Target, a bacterial SnoaL-like protein: MNPTLERFKATFNELNADNLDRLDAVYAADVDFRDPVHALRGFDALRAYYRRLYAGVEACRFDYTDTVVQGGTAVVLWTMHLRHRRFRPGETLVLDGASHLGFGERVYRHHDYFDMGAFIYERVPVLGAVIRRIKSGL

Starting nanobody, numbered sequentially along the chain: QVQLVESGGGLVQAGGSLRLSCAASGSTFRITLFGWYRQAPGKQRDFLAVIKSSGKTIYADSVKGRFTISRDNAKNTAYLQMNSLKVEDTAVYYCAAVTRANSELSYWGQGTQVTVSS

A model of the two together, with the target as the first chain:
Amino acid sequence: MNPTLERFKATFNELNADNLDRLDAVYAADVDFRDPVHALRGFDALRAYYRRLYAGVEACRFDYTDTVVQGGTAVVLWTMHLRHRRFRPGETLVLDGASHLGFGERVYRHHDYFDMGAFIYERVPVLGAVIRRIKSGL
Amino acid sequence: QVQLVESGGGLVQAGGSLRLSCAASGSTFRITLFGWYRQAPGKQRDFLAVIKSSGKTIYADSVKGRFTISRDNAKNTAYLQMNSLKVEDTAVYYCAAVTRANSELSYWGQGTQVTVSS
Repeated sequence: MNPTLERFKATFNELNADNLDRLDAVYAADVDFRDPVHALRGFDALRAYYRRLYAGVEACRFDYTDTVVQGGTAVVLWTMHLRHRRFRPGETLVLDGASHLGFGERVYRHHDYFDMGAFIYERVPVLGAVIRRIKSGL
Repeated sequence: QVQLVESGGGLVQAGGSLRLSCAASGSTFRITLFGWYRQAPGKQRDFLAVIKSSGKTIYADSVKGRFTISRDNAKNTAYLQMNSLKVEDTAVYYCAAVTRANSELSYWGQGTQVTVSS
């Protein structure tokens, strides 16, 4: 049991649009974050990004299925179950992915990877579409 | 209780292909996840790919499209097919396995050397 990894997992399973400040306990101030669309540096930028992502989220839960730990890094596998107010409302959207983390007391590097095959067969990449709208400023 | 033995490493010319194997033994239960990592000289061990018992896979961006992870659940064995090899792929390749969901305990092999010559 690694307390930093447990805090990471627990925090994301409690997260909603109204409690994003809880991420302060998870990340280092100078965190390096990446996903397929964005590269961000610093916790302030990361919190602003999650605020935009979570603005339309009604429910978001992660099933953490497997974790491979190597030194101060981990690959954390998850399935995300998402309900969004505007994007495909009324459906529970399912995305498989992984987070490659660098950590000490806090997470200083977080790279997300997505299993896009399931998304393509389910018609529209949900997370990609949301991320693209945020990137465009709309 | 799980021992992992990698095989299939060696010397290969750039542009070539190589297939690594990772055989798991000593387990009284199913391997839930296999993974492949590598470590080049002077670098940290890097994530390459993982495969769940369901067959679902995740690849690091650096190898997507060139490397394919697969598994044979009956033999408790994972494979890494490496195509279009580059000199930069030279590293020790390590197999990892997890036997229980949400466990942070993982098993590692001793590694197999892959050397890509120009």

All structures and binding effects were predicted by computation, and none was measured.

## Step 1: I58V and N102S

The I58V/N102S variant was predicted to bind far less strongly than the starting template. In CDR2, I58 had rested against target G97, A98 and D115, whereas the shorter valine met target Y113. In CDR3, S102 lacked the backbone hydrogen bond N102 had made with target T65, and binder E104 also lost target V69. Neither edit could be blamed alone, and both were dropped.

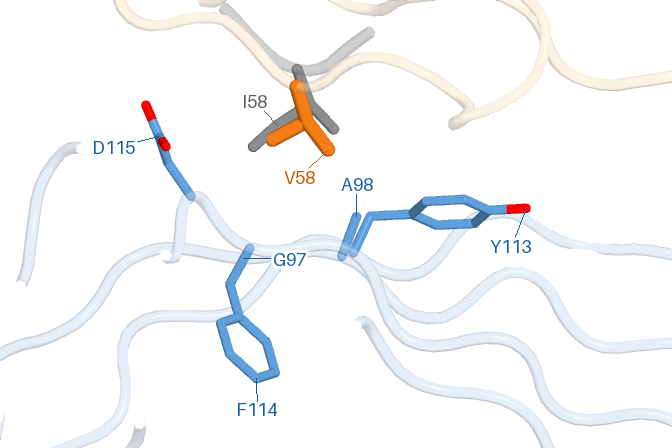
I58V near target G97, A98, Y113 and D115, with the old side chain gray, the new one orange and target residues blue. These views use one predicted model apiece and draw its polar contacts as dashes; a bond that most other predictions lack is treated as absent in the text.

## Step 2: S106R

S106R brought a large predicted loss in binding and was discarded. The CDR3 serine had only grazed target V68 and V69, and the arginine variant could not be placed reliably. A long, charged side chain may have fitted poorly beside these valines.

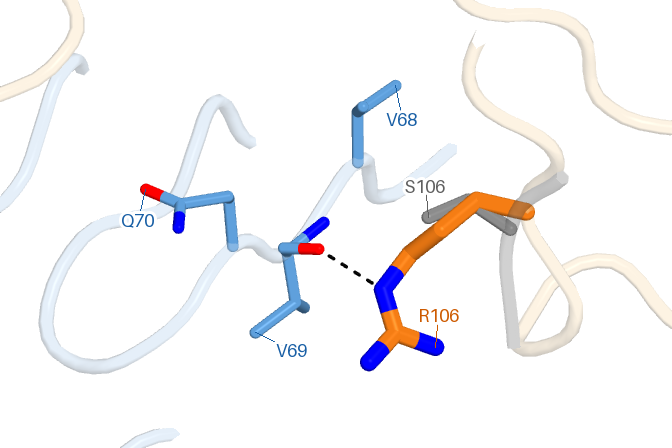
S106R beside target V68, V69 and Q70.

## Step 3: T57N

For T57N, predicted binding was about unchanged, so the template stayed. This CDR2 threonine had brushed target D115, and asparagine brushed both D115 and M116, suggesting a peripheral position.

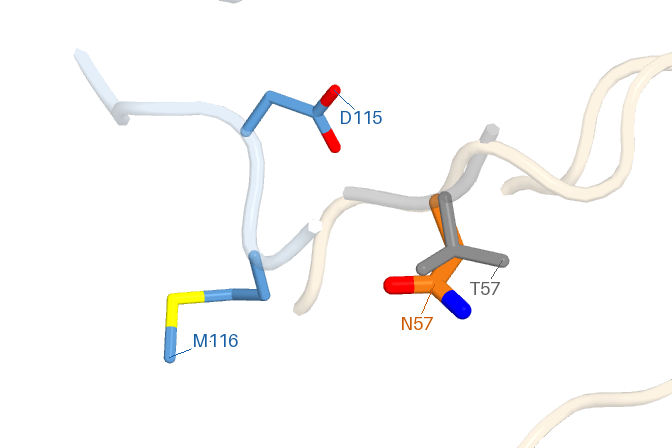
T57N beside target D115 and M116.

## Step 4: R100S

With R100S, the binder was computed to bind more strongly and became the template. The CDR3 arginine had scarcely reached target D66, and serine made no lasting contact. Elsewhere, a backbone hydrogen bond from binder S103 to target T67 replaced that from binder N102 to target T65. Binder I58 traded target D115 for Y113, and binder K52 lost its hydrogen bond to target T65. The benefit may have been indirect, through a resettling of CDR3.

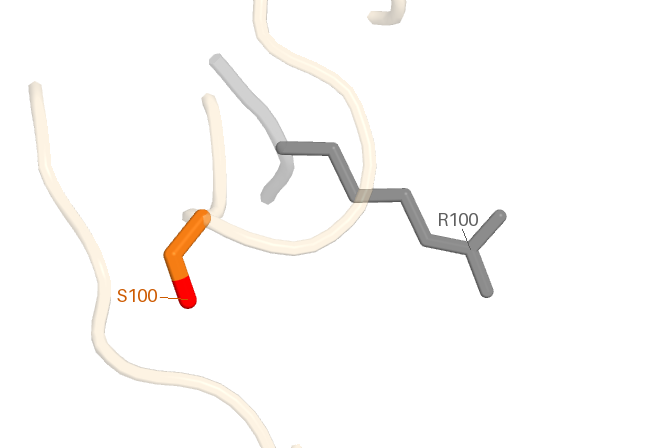
R100S, with no target residue near enough to draw.

## Step 5: T32S

The T32S variant was expected to bind about as strongly as the template and was not kept. Both residues hydrogen-bonded from CDR1 to target D66, so the hydroxyl apparently mattered more than threonine's methyl group.

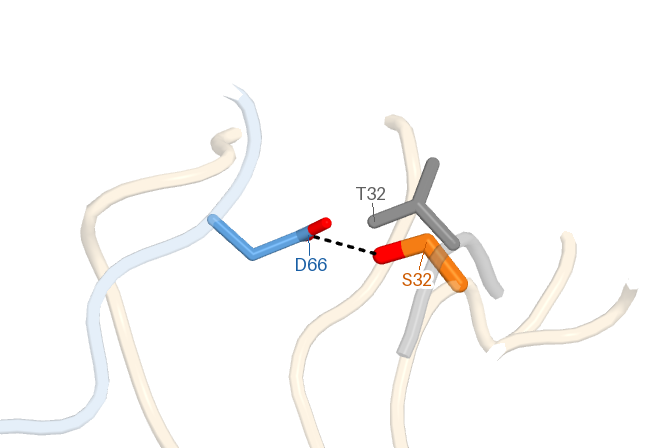
T32S beside target D66.

## Step 6: V50Y and E104Y

Together, V50Y and E104Y caused a large loss in modelled binding and were dropped. V50 in CDR2 had lain against target L77, and E104 in CDR3 had formed a salt bridge with target K9. The variant gave no dependable complex. Crowding near L77, removal of the charge pair, or both could have been responsible.

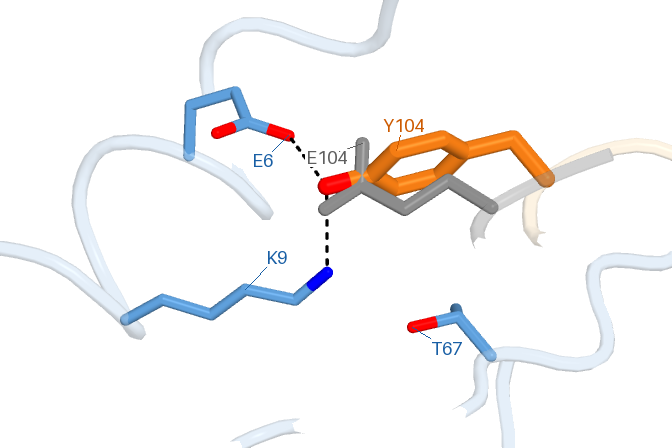
E104Y beside target E6, K9 and T67.

## Step 7: L33I

For L33I, predicted binding was weakened, and the template kept leucine. Both isomers sat against target D66 and L77 from CDR1. The variant even added contact between binder S103 and target D66, and a hydrogen bond from binder S106 to the backbone of target V69. The contacts did not explain the decline.

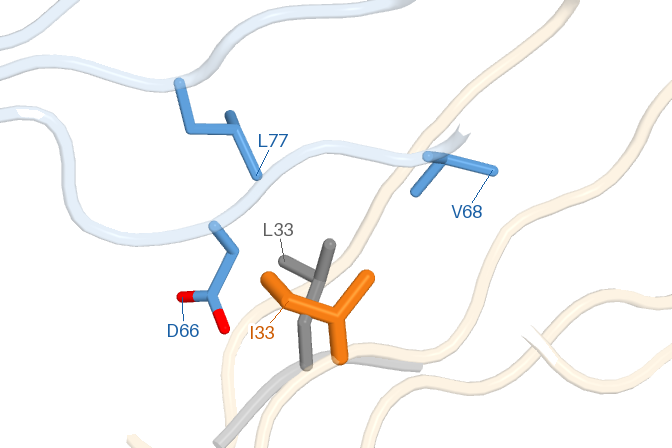
L33I beside target D66, V68 and L77.

## Step 8: Y59R

With Y59R, the binder was computed to bind about as strongly as the template, which was retained. Tyrosine and arginine each only skimmed target Y113, so this CDR2 side chain probably contributed little.

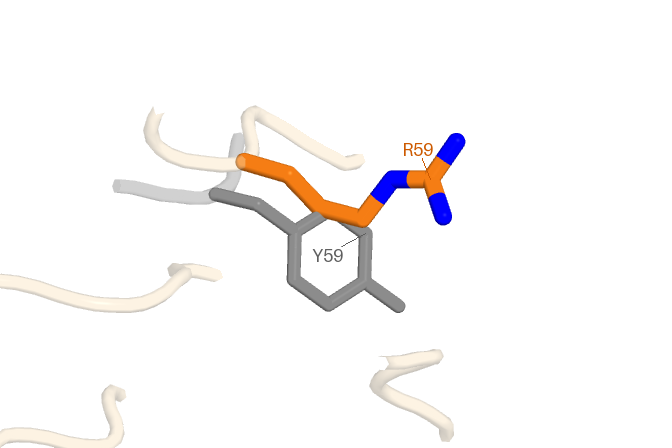
Y59R, with no target residue within drawing range.

## Step 9: V98L and S103W

The V98L/S103W variant was predicted to bind far less strongly and was set aside. In CDR3, V98 had lightly touched target D66, T67 and V68, while S103 had paired backbone to backbone with target T67. No trustworthy binding arrangement emerged. Added bulk may have pushed the loop off the target strand, though the two edits were not separated.

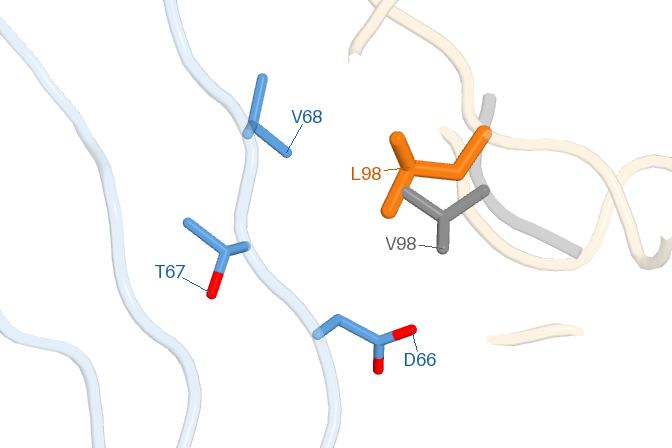
V98L beside target D66, T67 and V68.

## Step 10: L33R

L33R produced a large predicted loss and was not carried forward. Leucine had nestled against target D66 and L77, whereas the arginine variant had no reliable placement. Despite the nearby aspartate, the site seemed to favor a nonpolar residue and, given L33I, leucine's particular shape.

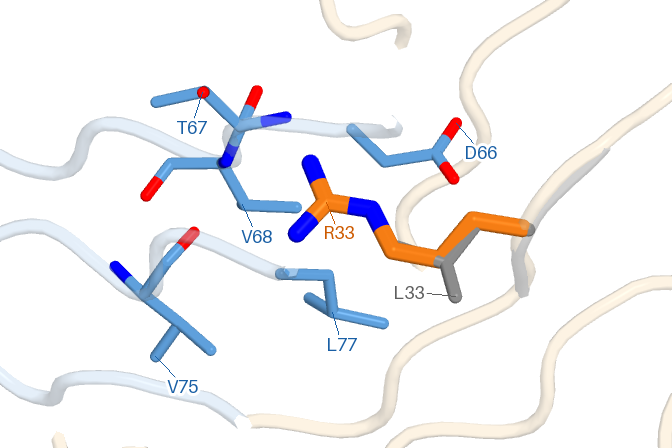
L33R laid onto the earlier design's pose, near target D66, V68, V75 and L77.

## Step 11: A96L

For A96L, modelled binding was greatly weakened, leaving the template as it was. Alanine, at the base of CDR3, had just reached target V68. With leucine the complex could not be modelled with confidence, perhaps because the side chain was too large for the gap.

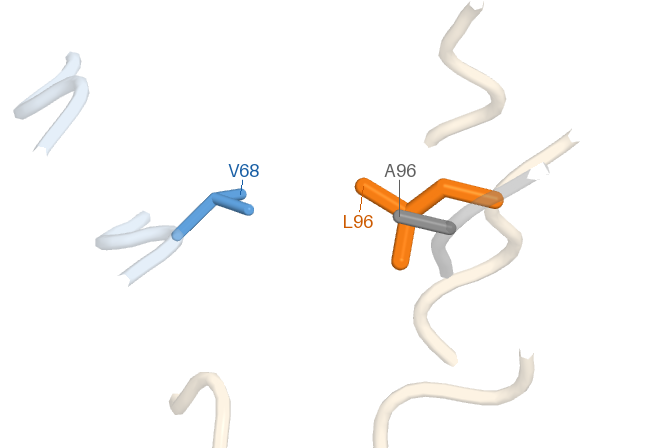
A96L beside target V68.

## Step 12: E104D

With E104D, the binder was expected to bind about as strongly as the template, and glutamate stayed. Aspartate preserved the salt bridge to target K9 and touched target M1, but lay near the like charge of target E6. Either acid seemed adequate here.

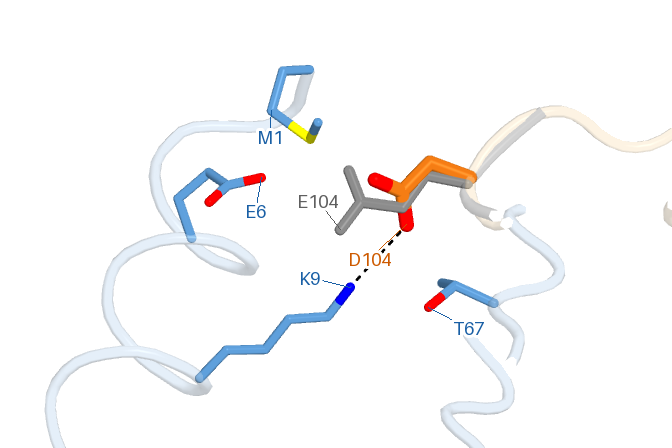
E104D beside target M1, E6, K9 and T67.

## Step 13: S53D and K56T

The S53D/K56T variant was predicted to bind more strongly and became the template. In CDR2, position 53 had no persistent target contact before or after. The salt bridge from K56 to target D96 became a hydrogen bond from threonine, and binder K52 regained its hydrogen bond to target T65. A short polar group apparently sufficed opposite D96, but neither edit could be credited alone.

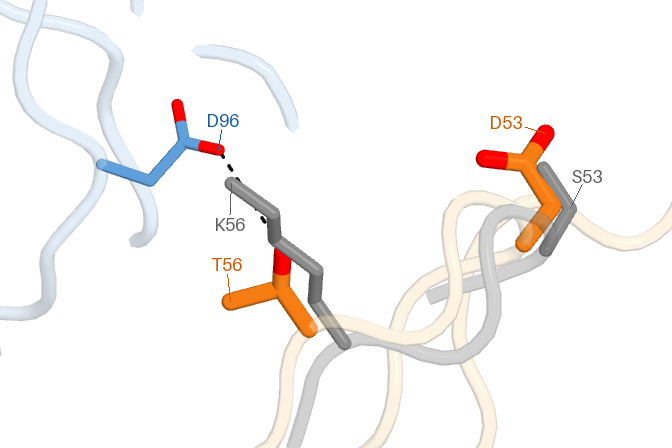
K56T and S53D, shown with target D96.

## Step 14: S106R

S106R, applied to the updated template, again meant a large loss in predicted binding and was rejected. Serine by now sat against target V68, and arginine left the binder's position uncertain. The repeat supported the idea of limited room there.

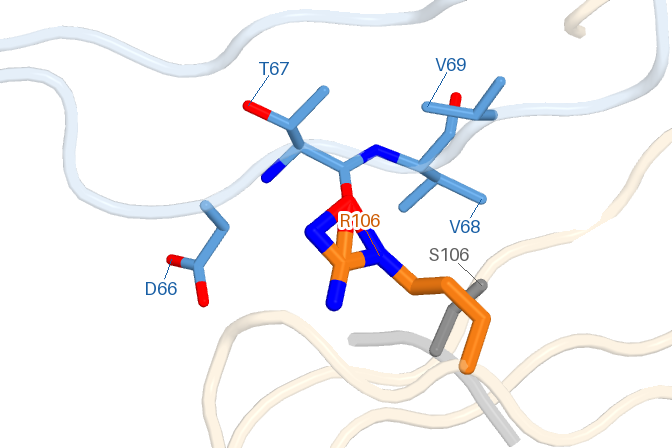
S106R beside target D66, T67, V68 and V69.

## Step 15: A96T

For A96T, predicted binding was improved, and the edit entered the template. Alanine's marginal touch on target V68 became steady packing with threonine. Taken with A96L, this suggested a small gap that a compact, branched residue could fill and leucine overfilled.

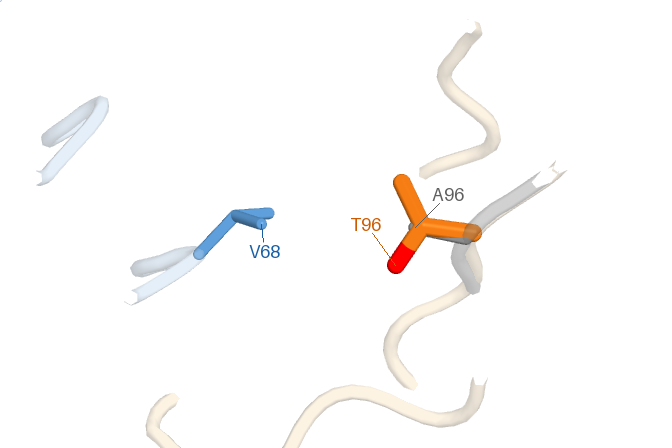
A96T beside target V68.

## Step 16: T32H and S106V

With T32H and S106V, the binder was computed to bind far more weakly than the template, and neither was kept. Histidine retained the hydrogen bond to target D66 and also leaned on it, while valine, like serine, met target V68. Elsewhere, binder Y37 exchanged target Q70 for V75, and binder D61 gained target Y113. Binder S103 lost its backbone bond to target T67, and binder E104 its salt bridge to target K9. These CDR3 losses may explain the drop, whichever edit caused them.

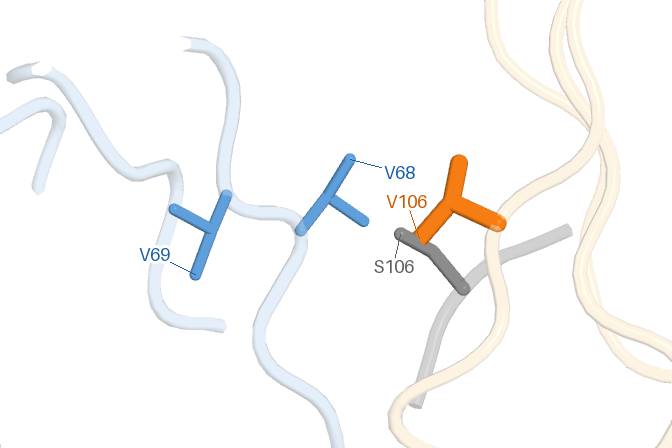
S106V beside target V68 and V69.

## Step 17: S106W

The S106W variant was predicted to bind far less strongly and was discarded. Serine had fitted against target V68, but tryptophan yielded no convincing complex. Since a neutral aromatic residue fared as badly as arginine, size was the likelier problem than charge.

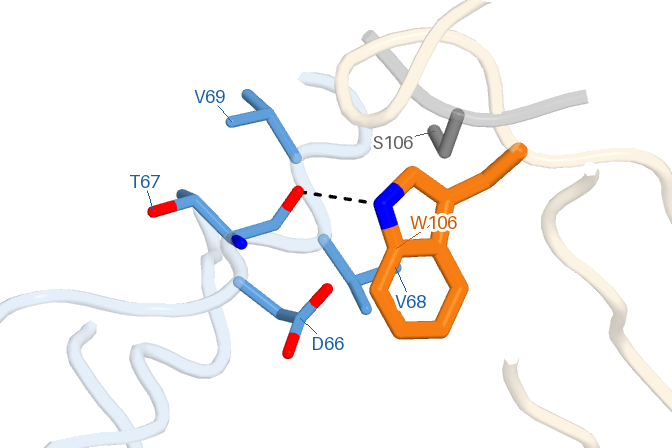
S106W beside target D66, T67, V68 and V69.

## The final design and what the target favored

The best design carried S53D, K56T, A96T and R100S. It was predicted to bind far better than the start, with a confidently modelled interface.

Final sequence: QVQLVESGGGLVQAGGSLRLSCAASGSTFRITLFGWYRQAPGKQRDFLAVIKDSGTTIYADSVKGRFTISRDNAKNTAYLQMNSLKVEDTAVYYCTAVTSANSELSYWGQGTQVTVSS

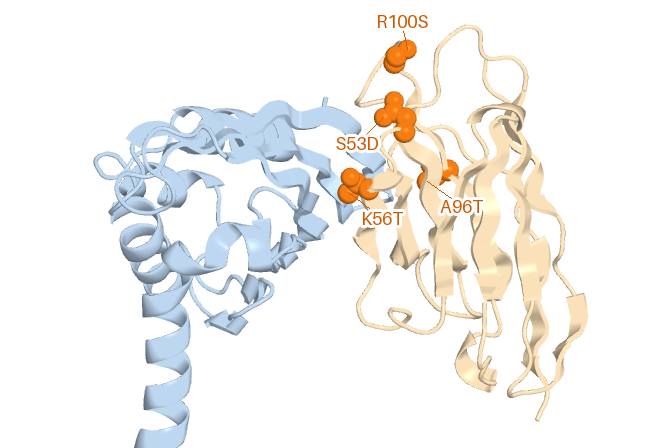
The whole final complex, with the target pale blue, the binder pale orange and side chains that differ from the start as orange spheres.

The predictions favored a close, largely nonpolar fit over the target's strands. Binder L33 and V50 covered target L77, and binder I58 lay on target G97, A98 and Y113. Framework aromatics also carried the interface, with F47 on target V75, H100 and Y113, and Y37 and W108 on target V68 and Q70. Beside V68, compact binder residues were preferred: threonine at 96 and serine at 106.

The favored polar contacts were a small hydroxyl residue at binder 32 for target D66, an acid at binder 104 for target K9, and backbone pairing of binder S103 with target T67. In the final model, binder K52 and T56 also hydrogen-bonded to target T65 and D96 respectively, and binder D61 formed a salt bridge with target R34.

In the binder, the predictions argued against isoleucine or arginine at 33, leucine at 96 and large residues at 106. The paired edits at 58/102, 50/104, 98/103 and 32/106 were also disfavored, though only as pairs, while 57 and 59 tolerated the substitutions tried.